The target is a phasin family protein from Hyphomicrobiales.

Target sequence: MTATVPTFEDFQKLSKQQLDAVNAAATTVAKGLQEIATESSEYSKKSFAASSAVVEKLIGAKSVETAIQIQTEYAKSAYEGFVAQANKINEIFAKVATDAFKPVESAFSKTPVAQ

Starting minibinder sequence: SRRIRRLLRENRRIRRKFRKAQREFLRQMRRNFRAITEALRASGDGGDEIERVADLVEAVEEAFSDTPPFPDDPDDPEAFDEVDELDEEDVD

Backbone model:
């Protein structure tokens, strides 16, 4: 029966597991930040296009009632678009906070010594 | 005129909901940003990533707080010039 003592190879494996967990967290954060940047850019483009289309409709409006109806429909559509996009951004933030650091916690919390 | 007043009331209601939703979103985003920043600090040296997150949050706030302005601002007292009163029927 041989005494179970951590070898240099055992120590290297543990260090690699911790490094891999840190790298996974960094990758998750970077991916989430890129997703938020992409979503924010796309929302800005959509918002600008929608606003420009409303201006074109208003130029063609032939009555005050029609102009107000166009603005009201735009307000409704803009609200729905904002809520949808805000929910996407919040989901990305929440996922980054949850997923980025769960693997790191596991790697450091579960560091059993070889028997 | 009565239809116009209905449309104006609906427009104001929707714009108020929109501003409320913006405030709630920004509040939630600041909470999420704080959580990510604290996690980065706890995991060690994340200074560059913390700065990147701060810059991104500022850009997101700008994009979502200042959506292209409505053609008429409903918070402007002179927006949608007041029409003749149908509210006279609301006399107590």
């Amino acid at each position: 029966m041989t005494a179970t003592v951590p070898t240099f190879e055992d120590f290297q494996k543990l260090s690699k597991q911790q490094l891999d967990a840190v790298n996974a967290a960094a990758t998750t954060v970077a991916k989430g930040l890129q997703e938020i940047a992409t979503e924010s850019s796309e929302y800005s483009k959509k918002s600008f296009a929608a606003s420009s289309a409303v201006v074109e409709k208003l130029i063609g409006a032939k009555s005050v009632e029609t102009a107000i109806q166009i603005q009201t429909e735009y307000a409704k559509s803009a609200y729905e678009g904002f809520v949808a996009q805000a929910n996407k951004i919040n989901e990305i933030f929440a996922k980054v906070a949850t997923d980025a650091f769960k693997p790191v916690e596991s790697a450091f919390s579960k560091t059993p010594v070889a028997q | 005129s009565r239809r116009i007043r209905r449309l104006l009331r609906e427009n104001r209601r929707i714009r108020r909901k929109f501003r409320k939703a913006q405030r709630e979103f920004l509040r939630q985003m600041r909470r999420n940003f704080r959580a990510i920043t604290e996690a980065l600090r706890a995991s060690g040296d994340g200074g560059d990533e913390i700065e990147r997150v701060a810059d991104l949050v500022e850009a997101v706030e700008e994009a979502f707080s200042d959506t292209p302005p409505f053609p008429d601002d409903p918070d402007d007292p002179e927006a949608f010039d007041e029409v003749d009163e149908l509210d006279e029927e609301d006399v107590d």

All structures and outcomes described here are computational predictions, and none has been measured.

## Variant 1

The binder mutations are N11->W, F18->R, F64->V and P71->G. N11 hydrogen-bonds to target T72, F18 meets target A78, Y79 and F82, F64 sits among target Y43, F82, Q85 and I89, and loop residue P71 touches target V54 and Y74. Is weaker binding predicted than for the starting design?

Result: Yes, weaker binding is predicted, and the start is kept. W11 reaches target Q71 but lacks the hydrogen bond, R18 loses target A78, V64 retains only target F82, and G71 has no steady partner. Lost nonpolar packing is a likely cause, though no single mutation can be blamed.

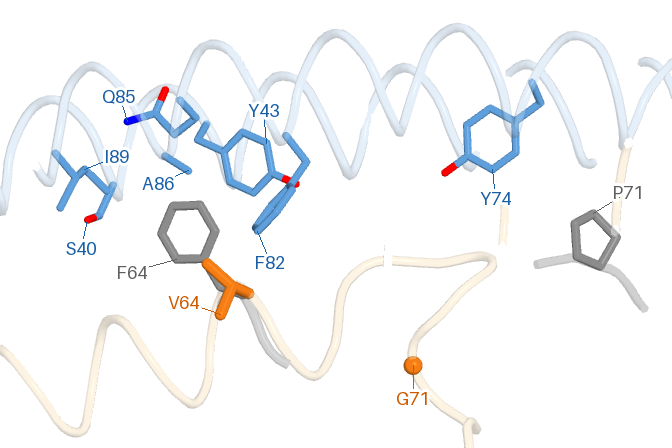
Binder F64->V and P71->G near target Y43, Y74 and F82, with old side chains gray, new ones orange and target residues blue. Dashes in these pictures mark polar contacts in a single prediction; a bond that most other predictions lack is treated as absent in the text.

## Variant 2

L7->H, N11->S, L56->A and F64->K are made together. Binder L7 touches target Q69, N11 bonds to target T72, L56 covers target L33, I36 and A37, and F64 lies by target Y43 and F82. Is the prediction better, worse or the same?

Result: Far worse. H7 adds a backbone hydrogen bond with target T72, but S11 loses its own, A56 only grazes target L33, and K64 keeps just target F82. Stripping hydrophobic bulk from the binder's second helix probably contributes.

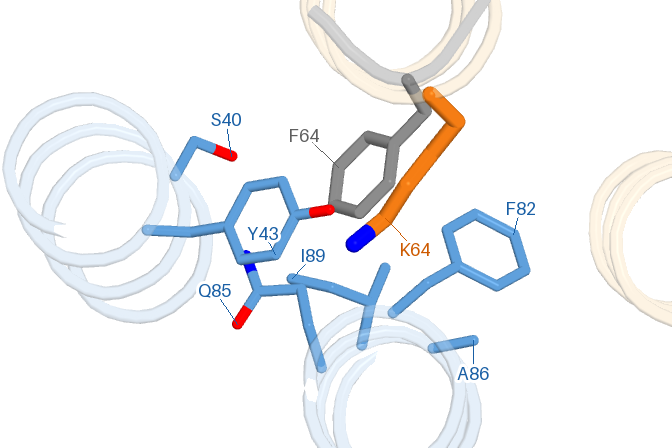
Binder F64->K near target Y43, F82, Q85 and I89.

## Variant 3

Binder F25, in the first helix, spans target F82, A86, I89 and N90, while loop residue T67 brushes target Y43. If we make F25->L and T67->Y, do we lose predicted affinity?

Result: Yes, predicted affinity falls. Y67 settles against target Y43, but L25 no longer reaches target I89 or N90, and the binder shifts. Leucine may be too small for this patch, although either mutation could be responsible.

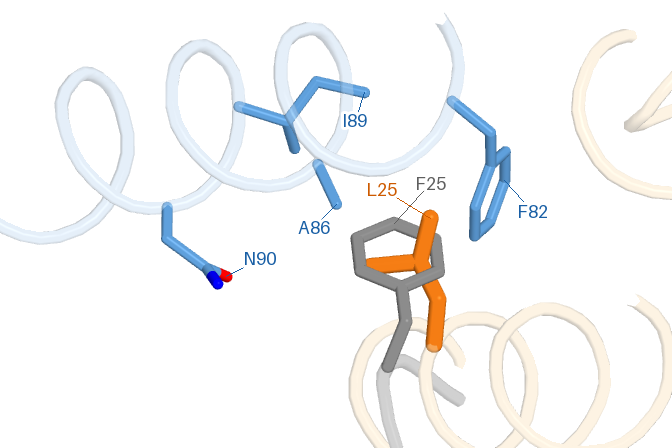
Binder F25->L near target F82, A86, I89 and N90.

## Variant 4

The mutations are L7->W, F25->Y, A39->L and F64->H. Binder L7 meets target Q69, A39 meets target F101, and both phenylalanines lie against target F82 and I89. Say whether this raises predicted binding.

Result: It doesn't; it lowers it sharply. W7 and L39 make only glancing contact, and Y25 loses target N90. H64 hydrogen-bonds to target S40 but gives up the phenylalanine's packing, plausibly a poor trade. The salt bridge from binder E10 to target K76 also disappears.

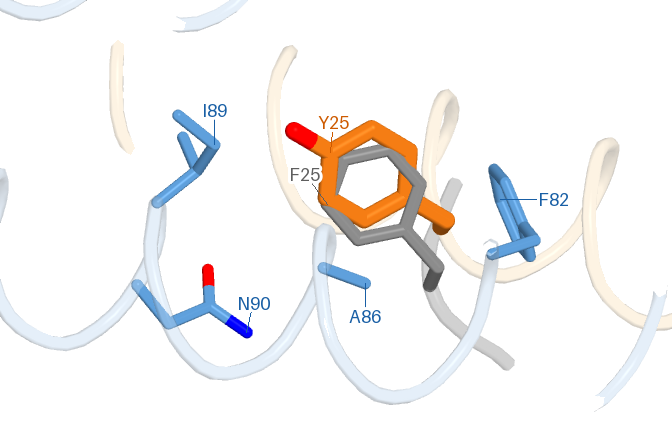
Binder F25->Y near target F82, A86, I89 and N90.

## Variant 5

Binder L56, in the second helix, rests on target L33, I36 and A37. Is the L56->V variant predicted to bind less well than the best design so far, still the start?

Result: No; better binding is predicted, and V56 is carried forward. It keeps target L33 and I36, while binder M29, F33 and A63 gain target I89, L33 and S40, respectively. Some contacts elsewhere are lost. Valine may let the helices seat more closely while still supplying hydrophobic bulk that alanine lacks.

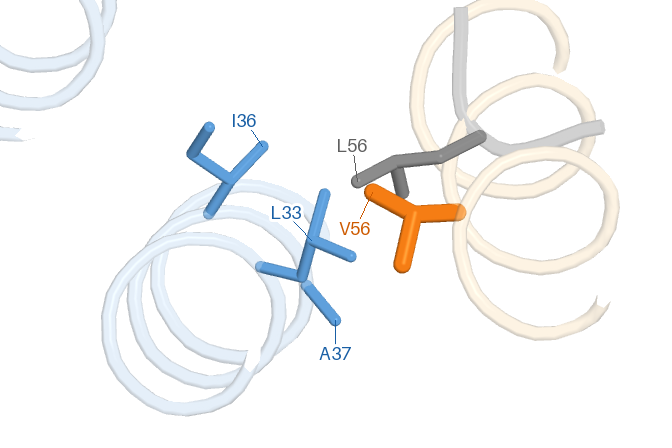
Binder L56->V near target L33, I36 and A37.

## Variant 6

Binder K17, in the first helix, lies against target Y79. Is K17->E predicted to be better, worse or the same as the best design so far?

Result: About the same, so it is not adopted. E17 only skims target Y79, suggesting that neither this contact nor the positive charge matters much.

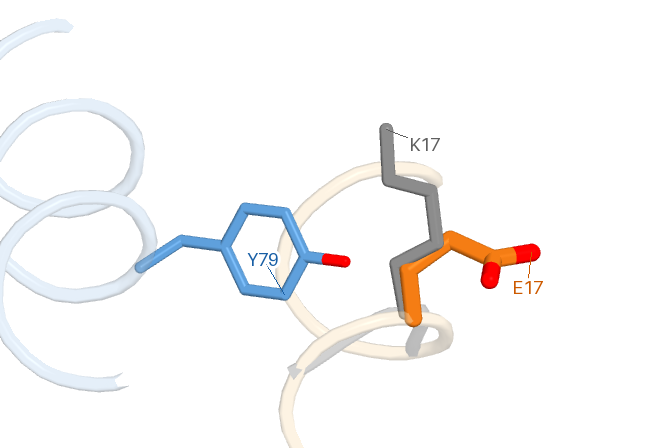
Binder K17->E beside target Y79.

## Variant 7

Binder E10 touches target T72 and forms a salt bridge with target K76, while binder S43 grazes target V22. If we make E10->D and S43->D, do we lose predicted affinity?

Result: No, predicted affinity is about level, and neither is adopted. The shorter D10 has no steady contact, and D43 brushes target A25, F101 and V104. The salt bridge appears dispensable, perhaps because water competes for exposed charges.

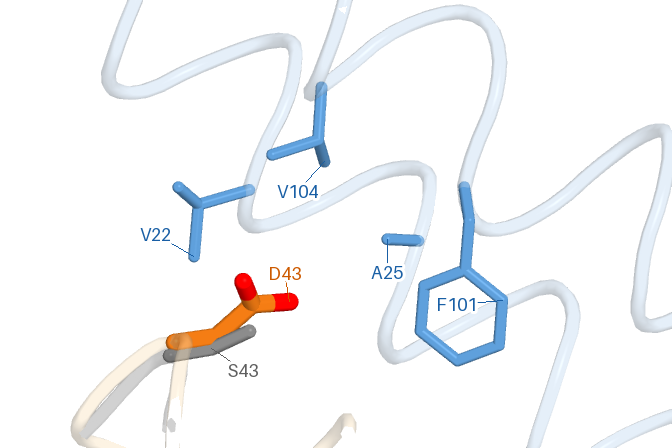
Binder S43->D near target V22, A25, F101 and V104.

## Variant 8

This variant combines L7->S, F33->I, A63->H and D72->T. Binder L7 lightly touches the target around I68, F33 bridges target L33 and F93, A63 meets target S40, and D72 has no steady partner. Say whether predicted binding rises.

Result: It doesn't; it drops. H63 and T72 gain hydrogen bonds to target S44 and Q71, respectively, and S7 remains peripheral. However, I33 loses target L33 and binder M29 loses target I89. The new polar contacts seem not to repay the lost packing.

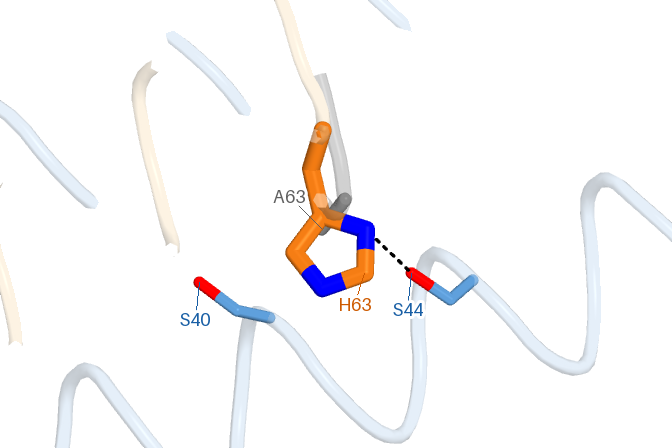
Binder A63->H near target S40 and S44.

## Variant 9

Early in the binder's first helix, R3 forms a salt bridge with target E65, and L8 rests on target I68. Is weaker binding predicted for R3->T with L8->W?

Result: No, comparable binding is predicted, and neither is kept. T3 still touches target E65 without the charge pairing, and W8 still meets target I68. This salt bridge also looks optional, and the larger ring finds no new partner.

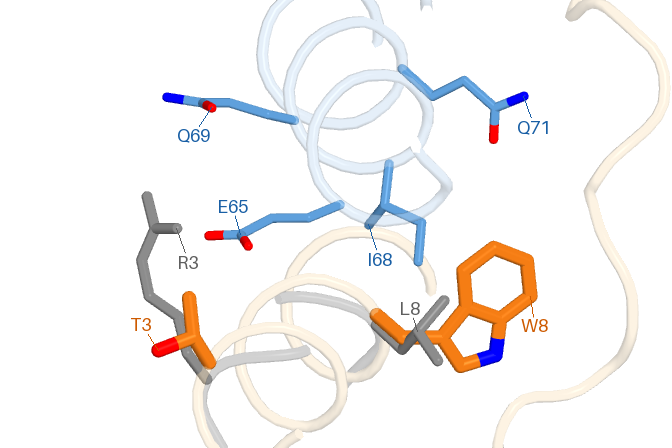
Binder R3->T and L8->W near target E65, I68, Q69 and Q71.

## Variant 10

Binder N11 hydrogen-bonds to target T72 and the backbone of target Q71, while binder R52 lies on target L33. Is N11->Y with R52->L predicted to be better, worse or the same?

Result: Better, and both are carried forward. Y11 exchanges the hydrogen bonds for packing against target Q71 and A75, and L52 covers target A30 as well as L33. Leucine plausibly suits that nonpolar patch better than charged arginine, though the two mutations' shares cannot be separated.

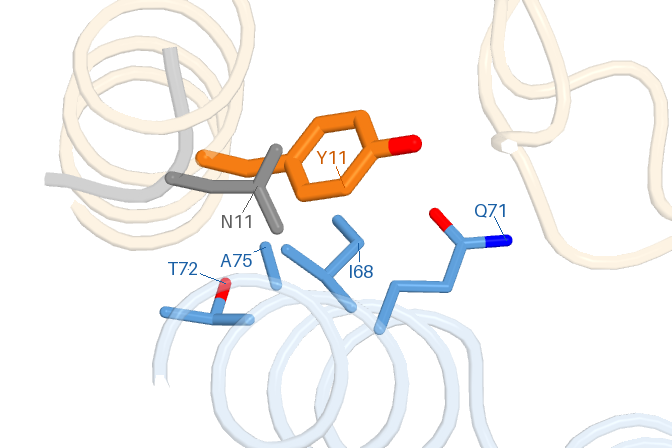
Binder N11->Y near target I68, Q71, T72 and A75.

## Variant 11

Binder S43, in the first helix, only just reaches target V22. If we make S43->L, do we lose predicted affinity?

Result: No, predicted affinity is kept, but without a gain the serine stays. L43 lies against target V22 and V104, and binder A39 gains target F101, while binder L7 loses target E65. The contacts do not explain why the added packing brings no benefit.

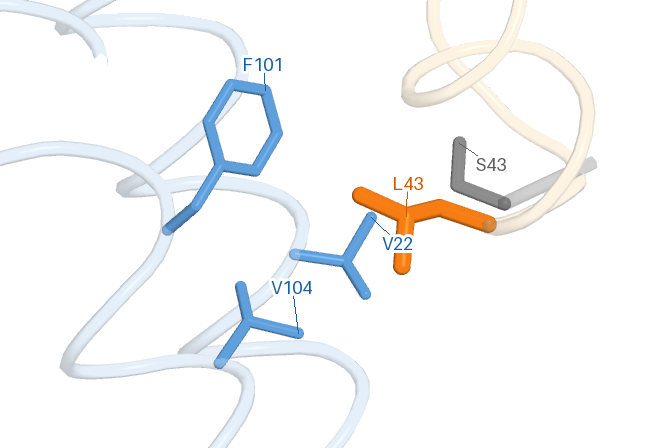
Binder S43->L near target V22, F101 and V104.

## Variant 12

The mutations are I4->L, F64->Y, F70->S and P71->L. Binder I4 grazes target V64 and I68, and F64 sits among target S40, Y43, F82, Q85 and I89. In the binder's loop, F70 covers target Y74, A75 and A78, and P71 brushes target Q71. Say whether this raises predicted binding.

Result: It does, and all four are carried forward. Y64 keeps most of the ring's packing and hydrogen-bonds to target S40 and Q85, while L4 settles on target I68. S70 has no steady contact and L71 has little, but binder P68 gains target A75. Tyrosine probably helps by supplying polar bonds and packing together, although no variant tests it alone.

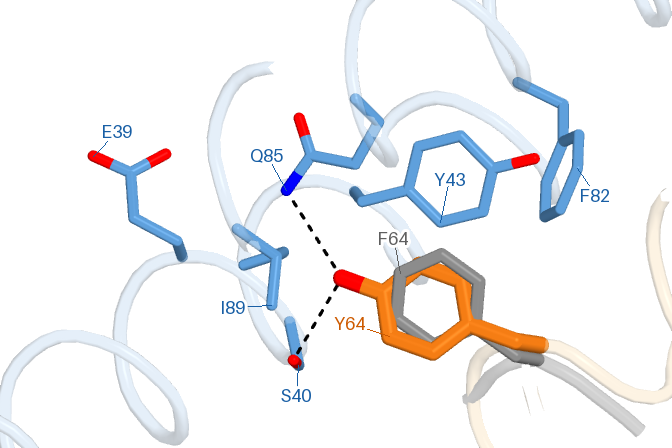
Binder F64->Y near target S40, Y43, F82 and Q85.

## Variant 13

Binder E24, in the first helix, has no steady target contact. Is the E24->R variant predicted to bind less well than the best design so far?

Result: No, comparable binding is predicted, and E24 stays. R24 finds no partner either, which probably explains why reversing the charge matters so little.

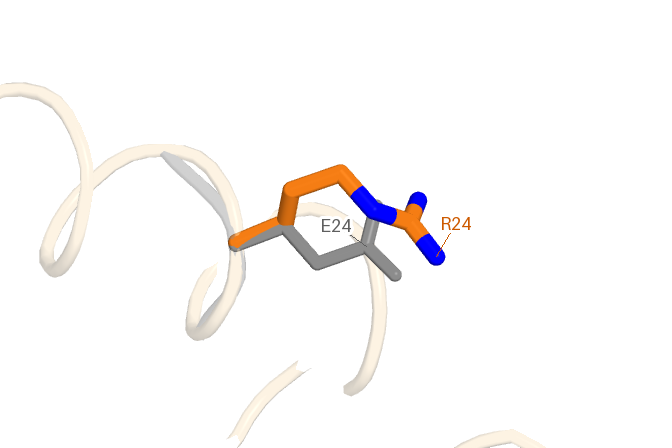
Binder E24->R, with no target residue close enough to be drawn.

## Variant 14

Binder K17 touches target Y79, and binder M29 lies across target I89 and F93. Is K17->E with M29->A predicted to be better, worse or the same?

Result: About the same, so neither is adopted. E17 again skims target Y79, and A29 keeps target F93 but loses I89. The methionine's reach seems expendable, perhaps because binder F25 also covers target I89.

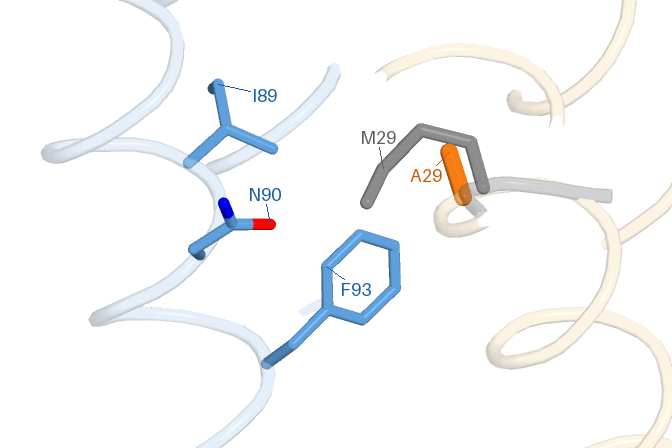
Binder M29->A near target I89, N90 and F93.

## Variant 15

Binder F18 contacts target A78, Y79 and F82, while L86, in the binder's third helix, has no steady partner. If we make F18->L and L86->V, do we lose predicted affinity?

Result: No, predicted affinity roughly holds, and the best design so far stands. L18 retains target Y79 and F82, and V86 remains uninvolved. A hydrophobic side chain at binder position 18 apparently suffices without a ring.

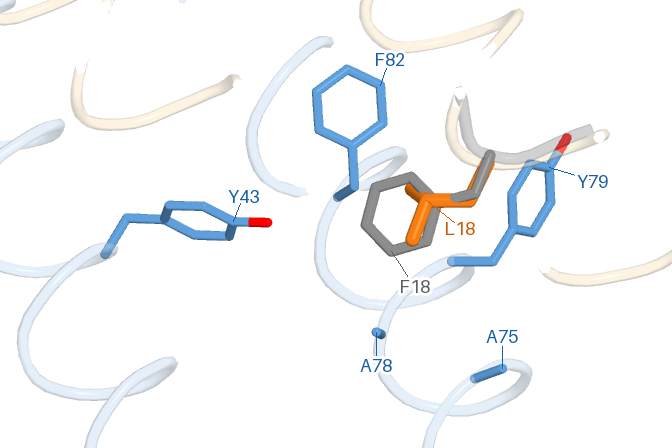
Binder F18->L near target A78, Y79 and F82.

## Variant 16

This variant makes L4->I, Q28->V, L52->S and D72->G. Binder L4 rests on target I68, Q28 grazes target N90, L52 covers target A30 and L33, and D72 has no steady contact. Say whether predicted binding rises.

Result: It doesn't; it falls. I4 and S52 keep only faint contact with target I68 and L33, respectively, V28 has none, and G72 brushes target Q71. Losing both leucines' packing is a likely cause.

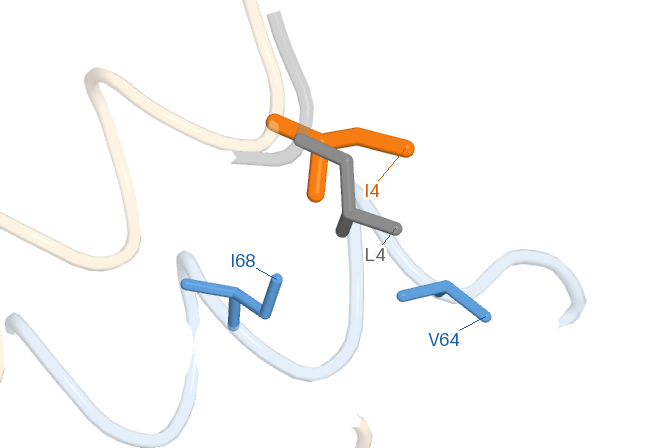
Binder L4->I near target V64 and I68.

## Variant 17

The mutations are Y11->I, F33->M, L52->D and A63->S. Binder Y11 lies along target Q71, T72 and A75, F33 bridges target L33 and F93, L52 covers target A30 and L33, and A63 meets target S40. Is weaker binding predicted?

Result: Yes, much weaker binding is predicted. I11 loses target A75, M33 has no steady contact, D52 and S63 make only slight contact, and the binder shifts. Uncovering target L33 while placing a charge beside it probably contributes.

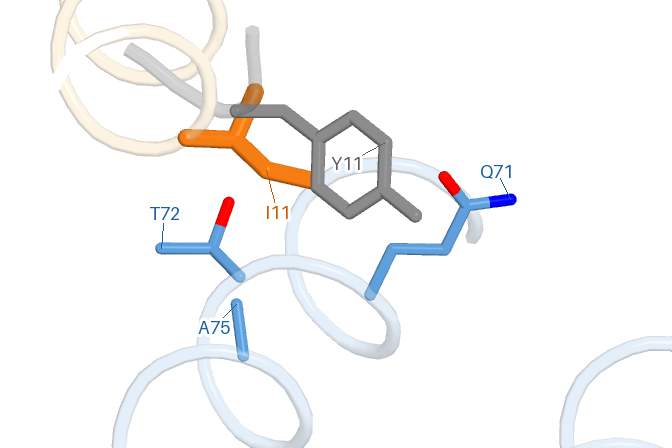
Binder Y11->I near target Q71, T72 and A75.

## Variant 18

A21->R, F33->Y, I36->P and S43->T all fall in the binder's first helix. A21 touches target F82, F33 meets target L33 and F93, I36 rests on target F93, and S43 grazes target V22. Is the prediction better, worse or the same?

Result: Worse. R21 adds target Y79 and V83, and T43 remains peripheral, but Y33 loses target L33 and P36 trades target F93 for V29. Proline tends to disrupt helices and may compound the lost packing.

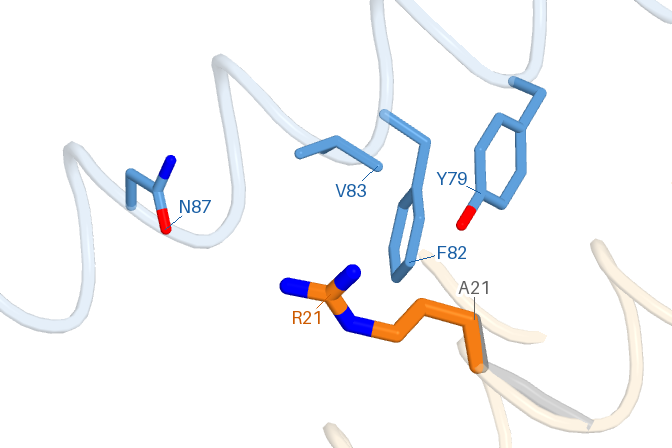
Binder A21->R near target Y79, F82 and V83.

## What the predictions favor

The best design overall is variant 12, predicted to bind far better than the start, with a confidently modelled interface. It carries I4->L, N11->Y, R52->L, L56->V, F64->Y, F70->S and P71->L.

Final sequence: SRRLRRLLREYRRIRRKFRKAQREFLRQMRRNFRAITEALRASGDGGDEIELVADVVEAVEEAYSDTPPSLDDPDDPEAFDEVDELDEEDVD

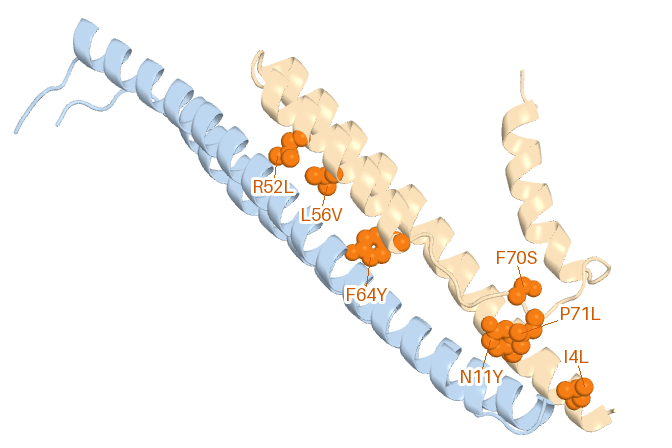
The final complex, with the target pale blue, the binder pale orange and side chains that differ from the start as orange spheres.

The predictions favor hydrophobic coverage of two helical stretches of the target. Along the stretch from target I68 to F93, they favor leucine at binder position 4 against I68, tyrosine at 11 against Q71, T72 and A75, phenylalanine or leucine at 18 against Y79 and F82, and phenylalanine at 25 against F82, A86 and I89.

Around target L33, they favor leucine at binder position 52, valine at 56 and phenylalanine at 33, which also reaches target F93. Tyrosine at binder position 64 links the two stretches, packing against target Y43 and F82 and hydrogen-bonding to target S40 and Q85. Only L56->V shows a gain on its own, so the other preferences are inferred from combined mutations.

The predictions argue against small or charged residues beside target L33, valine, lysine or histidine at binder position 64, replacing binder F25 or F33, and proline within the first helix. Hydrogen bonds gained at the cost of packing are no sure benefit. The salt bridges from binder positions 3 and 10, the charges at 17 and 24, and extra bulk at 43 appear to matter little.